Client: A methionine at the very tip of the target's chain sits beside a run of hydrophobic helix residues. What does a binder need to hold a site like that? The target is the archaeal DNA-directed RNA polymerase subunit Rpo11, and the binder is a nanobody.

The target sequence: MKIQVLNHDKNVLEFKMIGERHTLPQLLKTELLANSEVEFVSYKLEHPLDNDSSFILKTKKTDPKKVLIETCKDIIKDLDNFEAAVKSLK

The starting nanobody: QVQLQESGGGLVQAGGSLRLSCAVSGSISGILKMDWYRQAPGKQRELVASLILIFEPVYADSVKGRFTITRDNAKNTVYLQMNSLKPEDTAVYYCHAVGVDSYNLRTRLRYWGQGTQVTVSS

Predicted complex (target, then binder):
């Protein structure tokens, strides 16, 4: 999986997720929307046949790169907790 | 399935350099984090370097300034450039990946490589 930064301003991050269409980008968008620092987040495929998704992330105060990294860490942590819960049901 | 294959290990003199490679094959969608771990004889496996997406790598204190983790944007390969090697860096180095299944987002995807030996002689 590959990320291409298109623009990085103080409160705006634009990036492309190479090889990611709607599944991971939709998860990431949903998790970003739950963060109170996120003012706006959206993604699209520039062309219907593209295998890449383009993101725009706008934050209130915090560097959007930091918000994105934090969100990825939270997704990873939630997956770890889910696996532990499933194992305990055995 | 994702498969990780490390290469580039070997025997090197103290002060020397090695570049480890981790080739990622299979279904590579959904990977959020790539890591290098190492395990020295008689020690527990420890994190050496970590890269979430492509941003701000994190390093163990013992390797800061000497090791660099990078990802090749054109290839599905993660690298660990190891400079100024010390005998204390002798270990088996493992590539590690964390992600989600692109078709089932509740499925955790953790993958380990088989490891590559790095031996630094004094």
């Amino acid at each position: 999986m590959k990320i291409q930064v298109l623009n990085h301003d103080k409160n705006v991050l634009e990036f492309k997720m190479i090889g990611e269409r709607h599944t991971l980008p939709q998860l990431l968008k949903t998790e970003l929307l739950a963060n109170s620092e996120v003012e706006f987040v959206s993604y699209k495929l520039e062309h219907p046949l593209d295998n890449d998704s383009s993101f725009i992330l706008k934050t209130k105060k915090t560097d959007p790169k930091k918000v994105l990294i934090e969100t990825c860490k939270d997704i990873i942590k939630d997956l770890d907790n889910f696996e532990a819960a499933v194992k305990s049901l055995k | 399935q994702v498969q990780l294959q490390e290469s580039g290990g070997g025997l090197v003199q103290a002060g020397g350099s090695l570049r480890l490679s981790c080739a990622v094959s299979g279904s590579i969608s959904g990977i959020l984090k790539m890591d290098w771990y190492r395990q020295a004889p008689g020690k527990q496996r420890e994190l050496v370097a970590s890269l979430i997406l492509i941003f701000e790598p994190v390093y163990a204190d013992s390797v800061k300034g000497r090791f660099t983790i990078t990802r090749d944007n054109a290839k599905n390969t993660v690298y660990l450039q190891m400079n100024s090697l010390k005998p204390e860096d002798t270990a088996v180095y493992y590539c590690h990946a964390v992600g989600v299944d692109s078709y089932n987002l509740r499925t955790r995807l953790r993958y380990w490589g088989q490891g590559t030996q790095v031996t630094v002689s004094s």

Consultant: Every structure and binding outcome here comes from prediction rather than measurement. Numbering runs sequentially along each chain, with no antibody scheme. Each round makes swaps in the parent sequence, meaning the best binder so far.

Client: The first round has I to Y at position 54 in CDR2 and G to V at position 99 in CDR3. The isoleucine rests on target I3, and the glycine grazes target L79. Could these swaps boost affinity?

Consultant: No, they likely reduce predicted binding. No reliable pose emerges. Either larger side chain might crowd the interface, but their effects can't be separated.

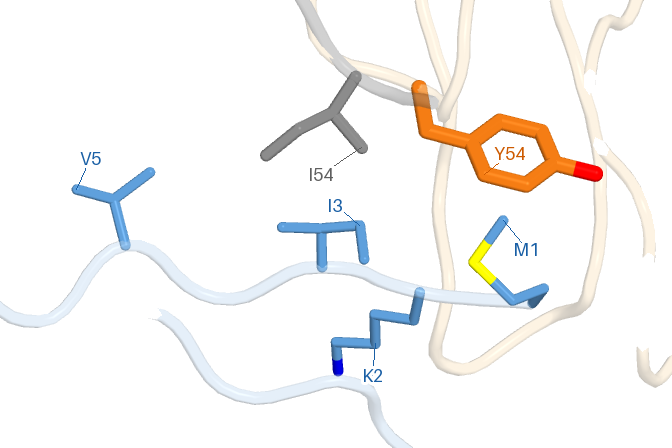
I to Y at position 54 is overlaid on the parent pose, with the old side chain gray, the new one orange and target M1, K2, I3 and V5 blue. Here and below, any dashes link polar atoms that lie close in one sampled model; the text counts only contacts that most of the models share.

Client: Binder L32 in CDR1 touches target L24, I75 and I76, while binder L105 in CDR3 meets target T23 and L27. Is binding preserved with L to Y at position 32 and L to R at position 105?

Consultant: No, it's predicted to drop. The binder's placement becomes uncertain. Both leucines face largely nonpolar surfaces, which may suit neither a bulky phenol nor a charge.

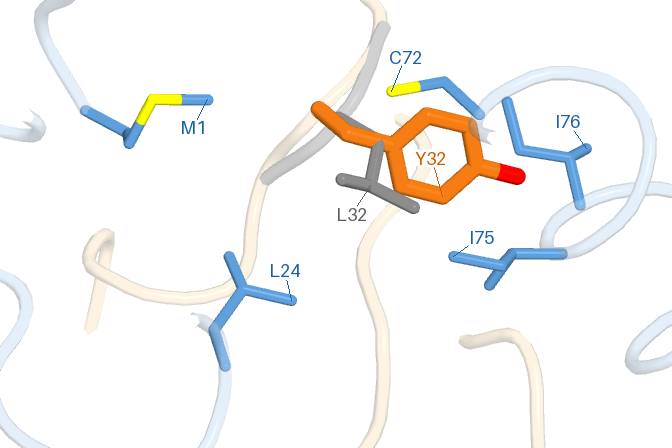
L to Y at position 32 is overlaid on the parent pose near target L24, I75 and I76.

Client: Does I to G at position 54 alone, removing the side chain on target I3, weaken or strengthen binding?

Consultant: Neither; predicted binding is steady, and the parent sequence stays. The glycine only brushes target M1, while binder E56 and V100 lose their packing against target K65 and L79, respectively. The isoleucine seems dispensable.

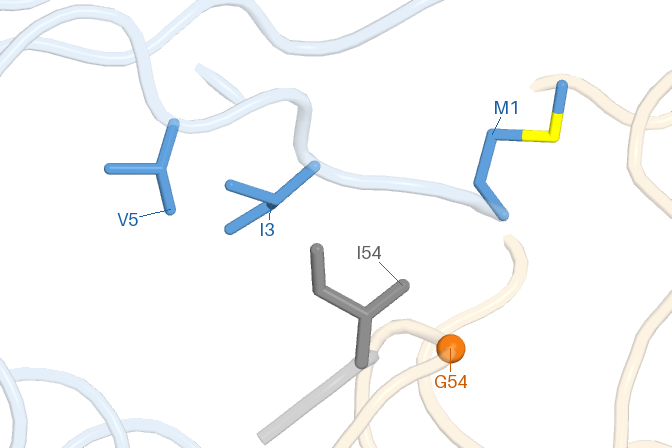
I to G at position 54 appears with target M1, I3 and V5.

Client: The backbone of binder G30 in CDR1 hydrogen-bonds to target E20, and binder F55 in CDR2 covers target I3, V5, K65, L68 and I69. How does binding shift, if at all, with G to H at position 30 and F to T at position 55?

Consultant: It shifts downward in the prediction, with no dependable pose. Threonine probably can't cover that broad patch as a ring does, though the histidine may share the blame.

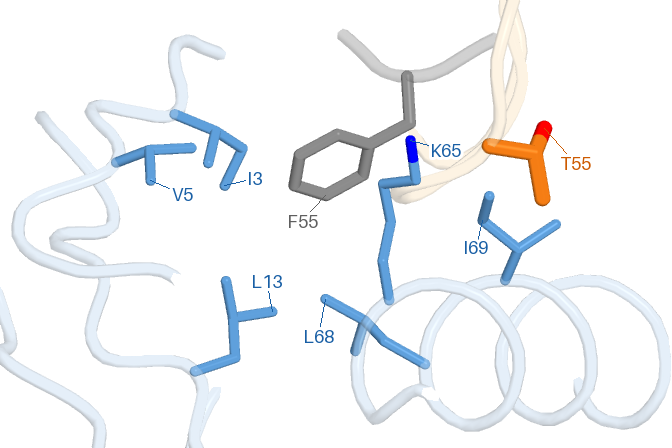
F to T at position 55 is overlaid on the parent pose near target I3, V5, L68 and I69.

Client: Take G to W at position 30, by target E20, and L to P at position 32, against target L24, I75 and I76. Does binding survive intact?

Consultant: No, it's expected to weaken. There is no trustworthy complex to inspect, but proline could distort CDR1, and tryptophan may be too large.

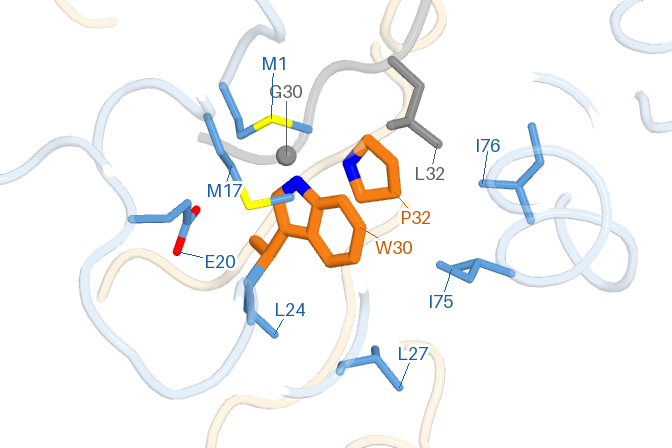
G to W at position 30 and L to P at position 32 appear with target E20, L24, I75 and I76.

Client: Binder K33 in CDR1 lies against target I76. Could K to T at position 33 boost affinity?

Consultant: No, predicted binding falls, and the pose is uncertain. This lone swap suggests that lysine's long hydrocarbon stem offers a reach that short, branched threonine lacks.

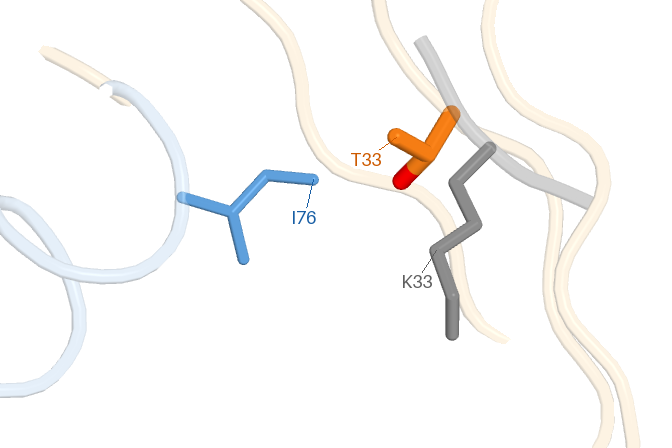
K to T at position 33 appears beside target I76.

Client: Binder R108 in CDR3 lies on target L79 and forms salt bridges with target D80 and E83. Is binding preserved with R to Y at position 108, plus K to W at position 33, over target I76?

Consultant: No, modelled binding is reduced, with no settled placement. Losing positive charge beside two acids could be costly, as could replacing the lysine.

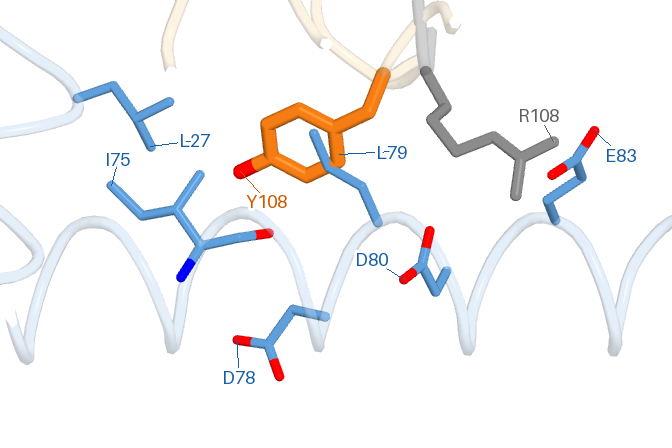
R to Y at position 108 is overlaid on the parent pose near target L79, D80 and E83.

Client: Binder I28 in CDR1 just skims target M1. Does I to W at position 28 weaken or strengthen binding?

Consultant: It weakens predicted binding. No clear pose results, and so slight an original contact doesn't explain the loss.

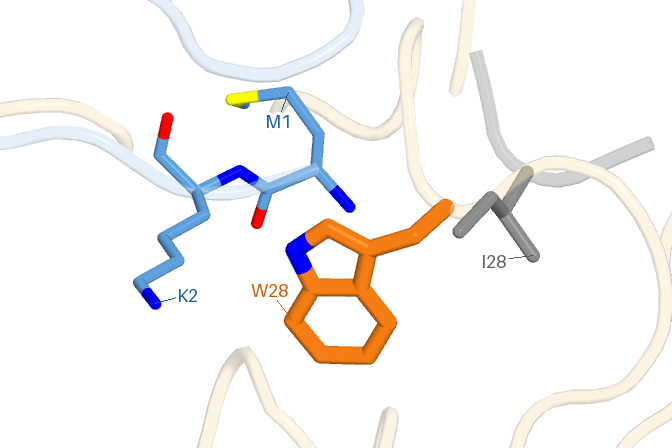
I to W at position 28 is overlaid on the parent pose near target M1 and K2.

Client: How does binding shift if I to G at position 54, by target I3, joins R to K at position 108, by target L79, D80 and E83?

Consultant: It shifts upward in the prediction, and this becomes the parent sequence. Binder K108 keeps both salt bridges and its contact with target L79, while binder G54 has no stable partner. Binder L32 lets go of target I75, and binder E56 of target K65. Since the glycine alone is neutral, the lysine or the pairing probably helps, though the contacts don't show why.

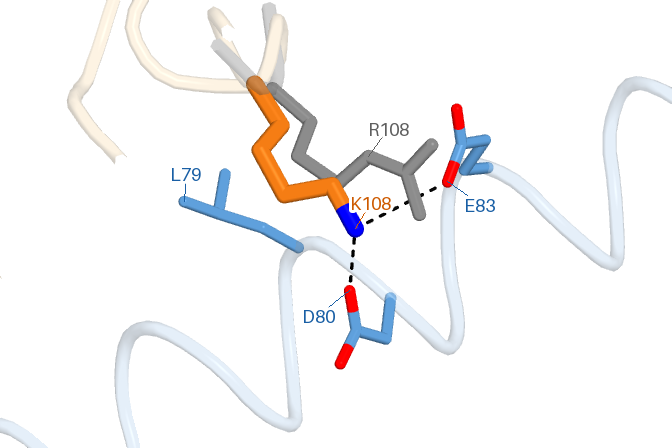
R to K at position 108 appears with target L79, D80 and E83.

Client: Binder I28 now grazes target M1 and E20, and binder L53 in CDR2 nestles among target M1, I3, L68 and C72. Does binding survive I to Q at position 28 and L to V at position 53 intact?

Consultant: No, it's predicted to weaken sharply, leaving no credible pose. The shorter valine may underfill that hydrophobic pocket, but the glutamine could also matter.

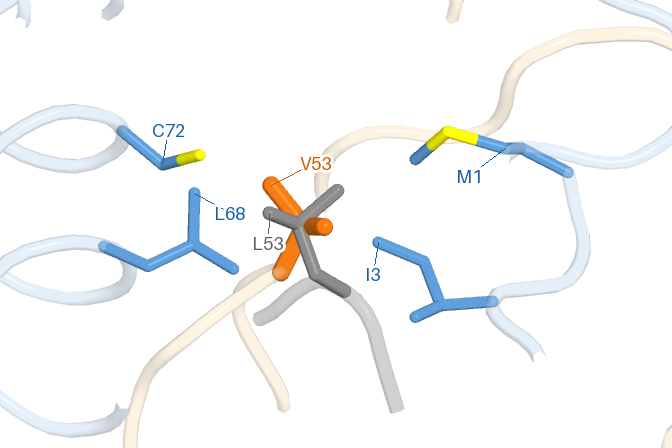
L to V at position 53 is overlaid on the parent pose near target M1, I3, L68 and C72.

Client: Could G to T at position 30 alone, where the backbone bonds to target E20, boost affinity?

Consultant: No, it likely lowers computed binding. The arrangement is unresolved; perhaps threonine's branching right beside the backbone suits this loop poorly.

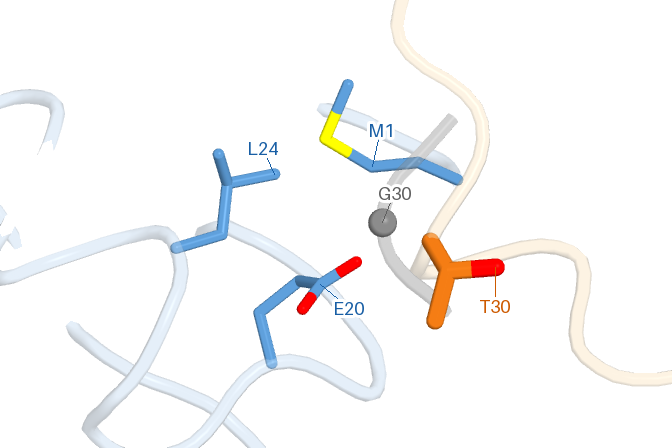
G to T at position 30 is overlaid on the parent pose near target M1, E20 and L24.

Client: Is binding preserved with L to V at position 105, where leucine leans on target T23 and L27?

Consultant: Yes, essentially preserved in the prediction, though the swap isn't carried forward. Valine reaches both residues too, so a smaller aliphatic group seems sufficient.

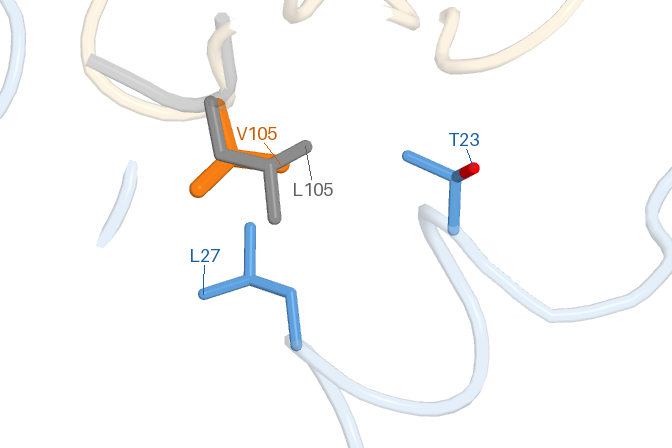
L to V at position 105 appears with target T23 and L27.

Client: This round pairs L to Y at position 32, now against target L24 and I76, with V to Q at position 58, a CDR2 site without lasting target contact. Does that weaken or strengthen binding?

Consultant: It greatly weakens predicted binding, and no firm pose remains. Both variants with this tyrosine fare badly, hinting at limited room, although neither isolates it.

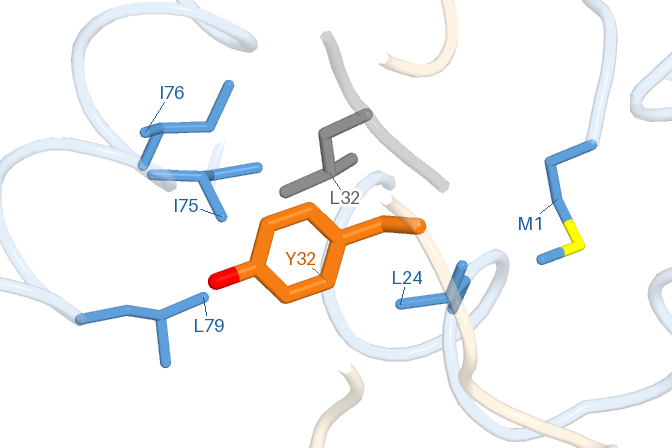
L to Y at position 32 appears with target L24, I75 and I76.

Client: Can you tell me how binding shifts with L to F at position 53, where leucine sits among target M1, I3, L68 and C72?

Consultant: It shifts far upward in the prediction, giving a new parent sequence. Binder F53 keeps target M1, I3 and C72, leaves L68, and reaches M17, I75 and I76. Its backbone also hydrogen-bonds to that of target I3. The ring probably fills the space between the target's strands and helix better, outweighing the lost contacts of binder F55 with target K65 and binder V100 with target L27.

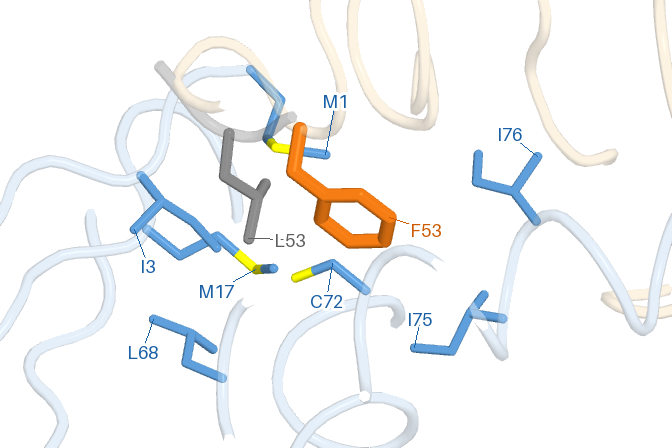
L to F at position 53 appears among target M1, I3, M17, C72, I75 and I76.

Client: Binder F55 now covers target I3, L68 and I69, and binder L105 still meets target T23 and L27. Does binding survive F to S at position 55 and L to F at position 105 intact?

Consultant: No, computed binding falls steeply, without a convincing pose. Serine would give up hydrophobic coverage, as threonine would, though the new ring in CDR3 might also clash.

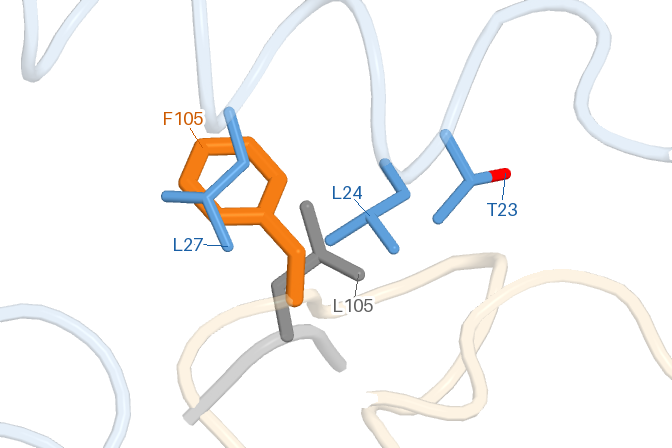
L to F at position 105 appears with target T23, L24 and L27.

Client: Binder G30 bonds to target E20, and binder V100 in CDR3 touches target L79. Could G to R at position 30 with V to G at position 100 boost affinity?

Consultant: No, a large loss is predicted. With the pose in doubt, nothing supports a new salt bridge to target E20. Removing the valine may cost packing and loosen CDR3, but either swap could be responsible.

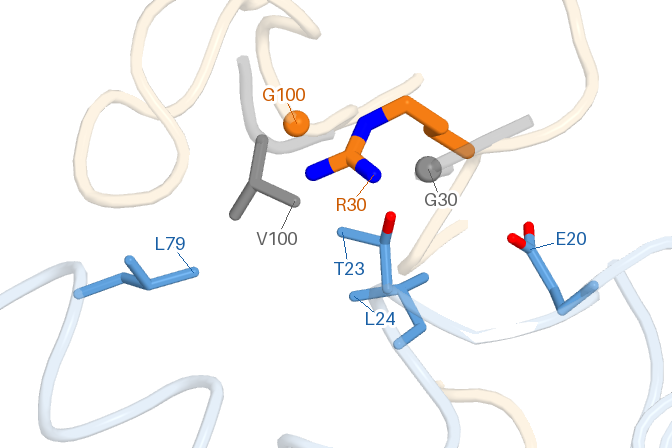
G to R at position 30 and V to G at position 100 are overlaid on the parent pose near target E20, T23, L24 and L79.

Client: Binder K33 rests on target I76, and binder E56 in CDR2 now touches target I69. Is binding preserved with K to I at position 33 and E to A at position 56?

Consultant: No, it's heavily reduced in the prediction, with no reliable placement. Every replacement tried for this lysine accompanies a loss, so hydrophobicity alone may not suffice, though the alanine could contribute.

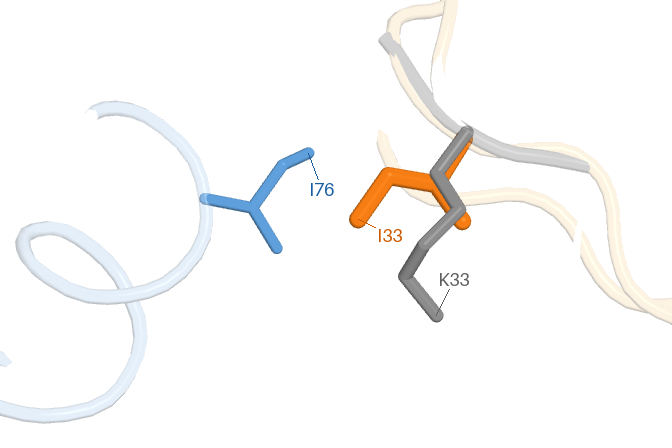
K to I at position 33 is overlaid on the parent pose near target I76.

Client: Binder G30 has its backbone bond to target E20, and binder R110 in CDR3 now forms a salt bridge with target E83. Does G to L at position 30 with R to E at position 110 weaken or strengthen binding?

Consultant: It strengthens predicted binding, and both swaps are kept. Binder L30 retains the backbone bond and adds packing against target T23 and L24. Binder E110 trades the salt bridge for a like charge near target E83. The added packing plausibly outweighs that repulsion, but neither swap is isolated.

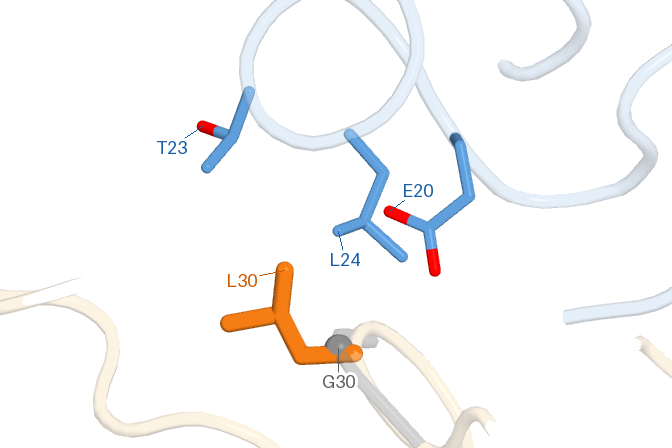
G to L at position 30 appears with target E20, T23 and L24.

Client: Which design is best overall?

Consultant: That one, carrying binder L30, F53, G54, K108 and E110. It is predicted to bind far better than the start, with a confidently modelled interface.

Its sequence: QVQLQESGGGLVQAGGSLRLSCAVSGSISLILKMDWYRQAPGKQRELVASLIFGFEPVYADSVKGRFTITRDNAKNTVYLQMNSLKPEDTAVYYCHAVGVDSYNLRTKLEYWGQGTQVTVSS

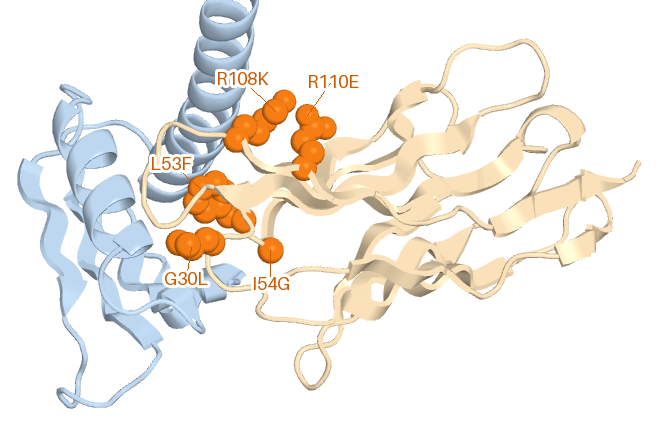
The whole final complex shows the target in pale blue, the binder in pale orange and side chains that differ from the start as orange spheres.

Client: So what does this target want from a binder?

Consultant: Most clearly, the predictions favor phenylalanine at binder position 53, in the pocket lined by target M1, I3 and M17. Beside it they favor keeping binder F55 over target L68 and I69, while position 54 needs no side chain. Aliphatic residues appear to suit the target's helices: leucine at binder positions 30 and 32, valine at 100, and either at 105. Lysine is favored at binder position 33, against target I76, and at 108, facing target D80 and E83. Binder E110 is tolerated in this combination, with no evidence that it helps.

The predictions argue against tryptophan at binder position 28 and threonine at 30 or 33. More tentatively, because the swaps come in pairs, they disfavor tyrosine or proline at 32, smaller side chains at 53, 55 or 100, and losing the positive charge at 108.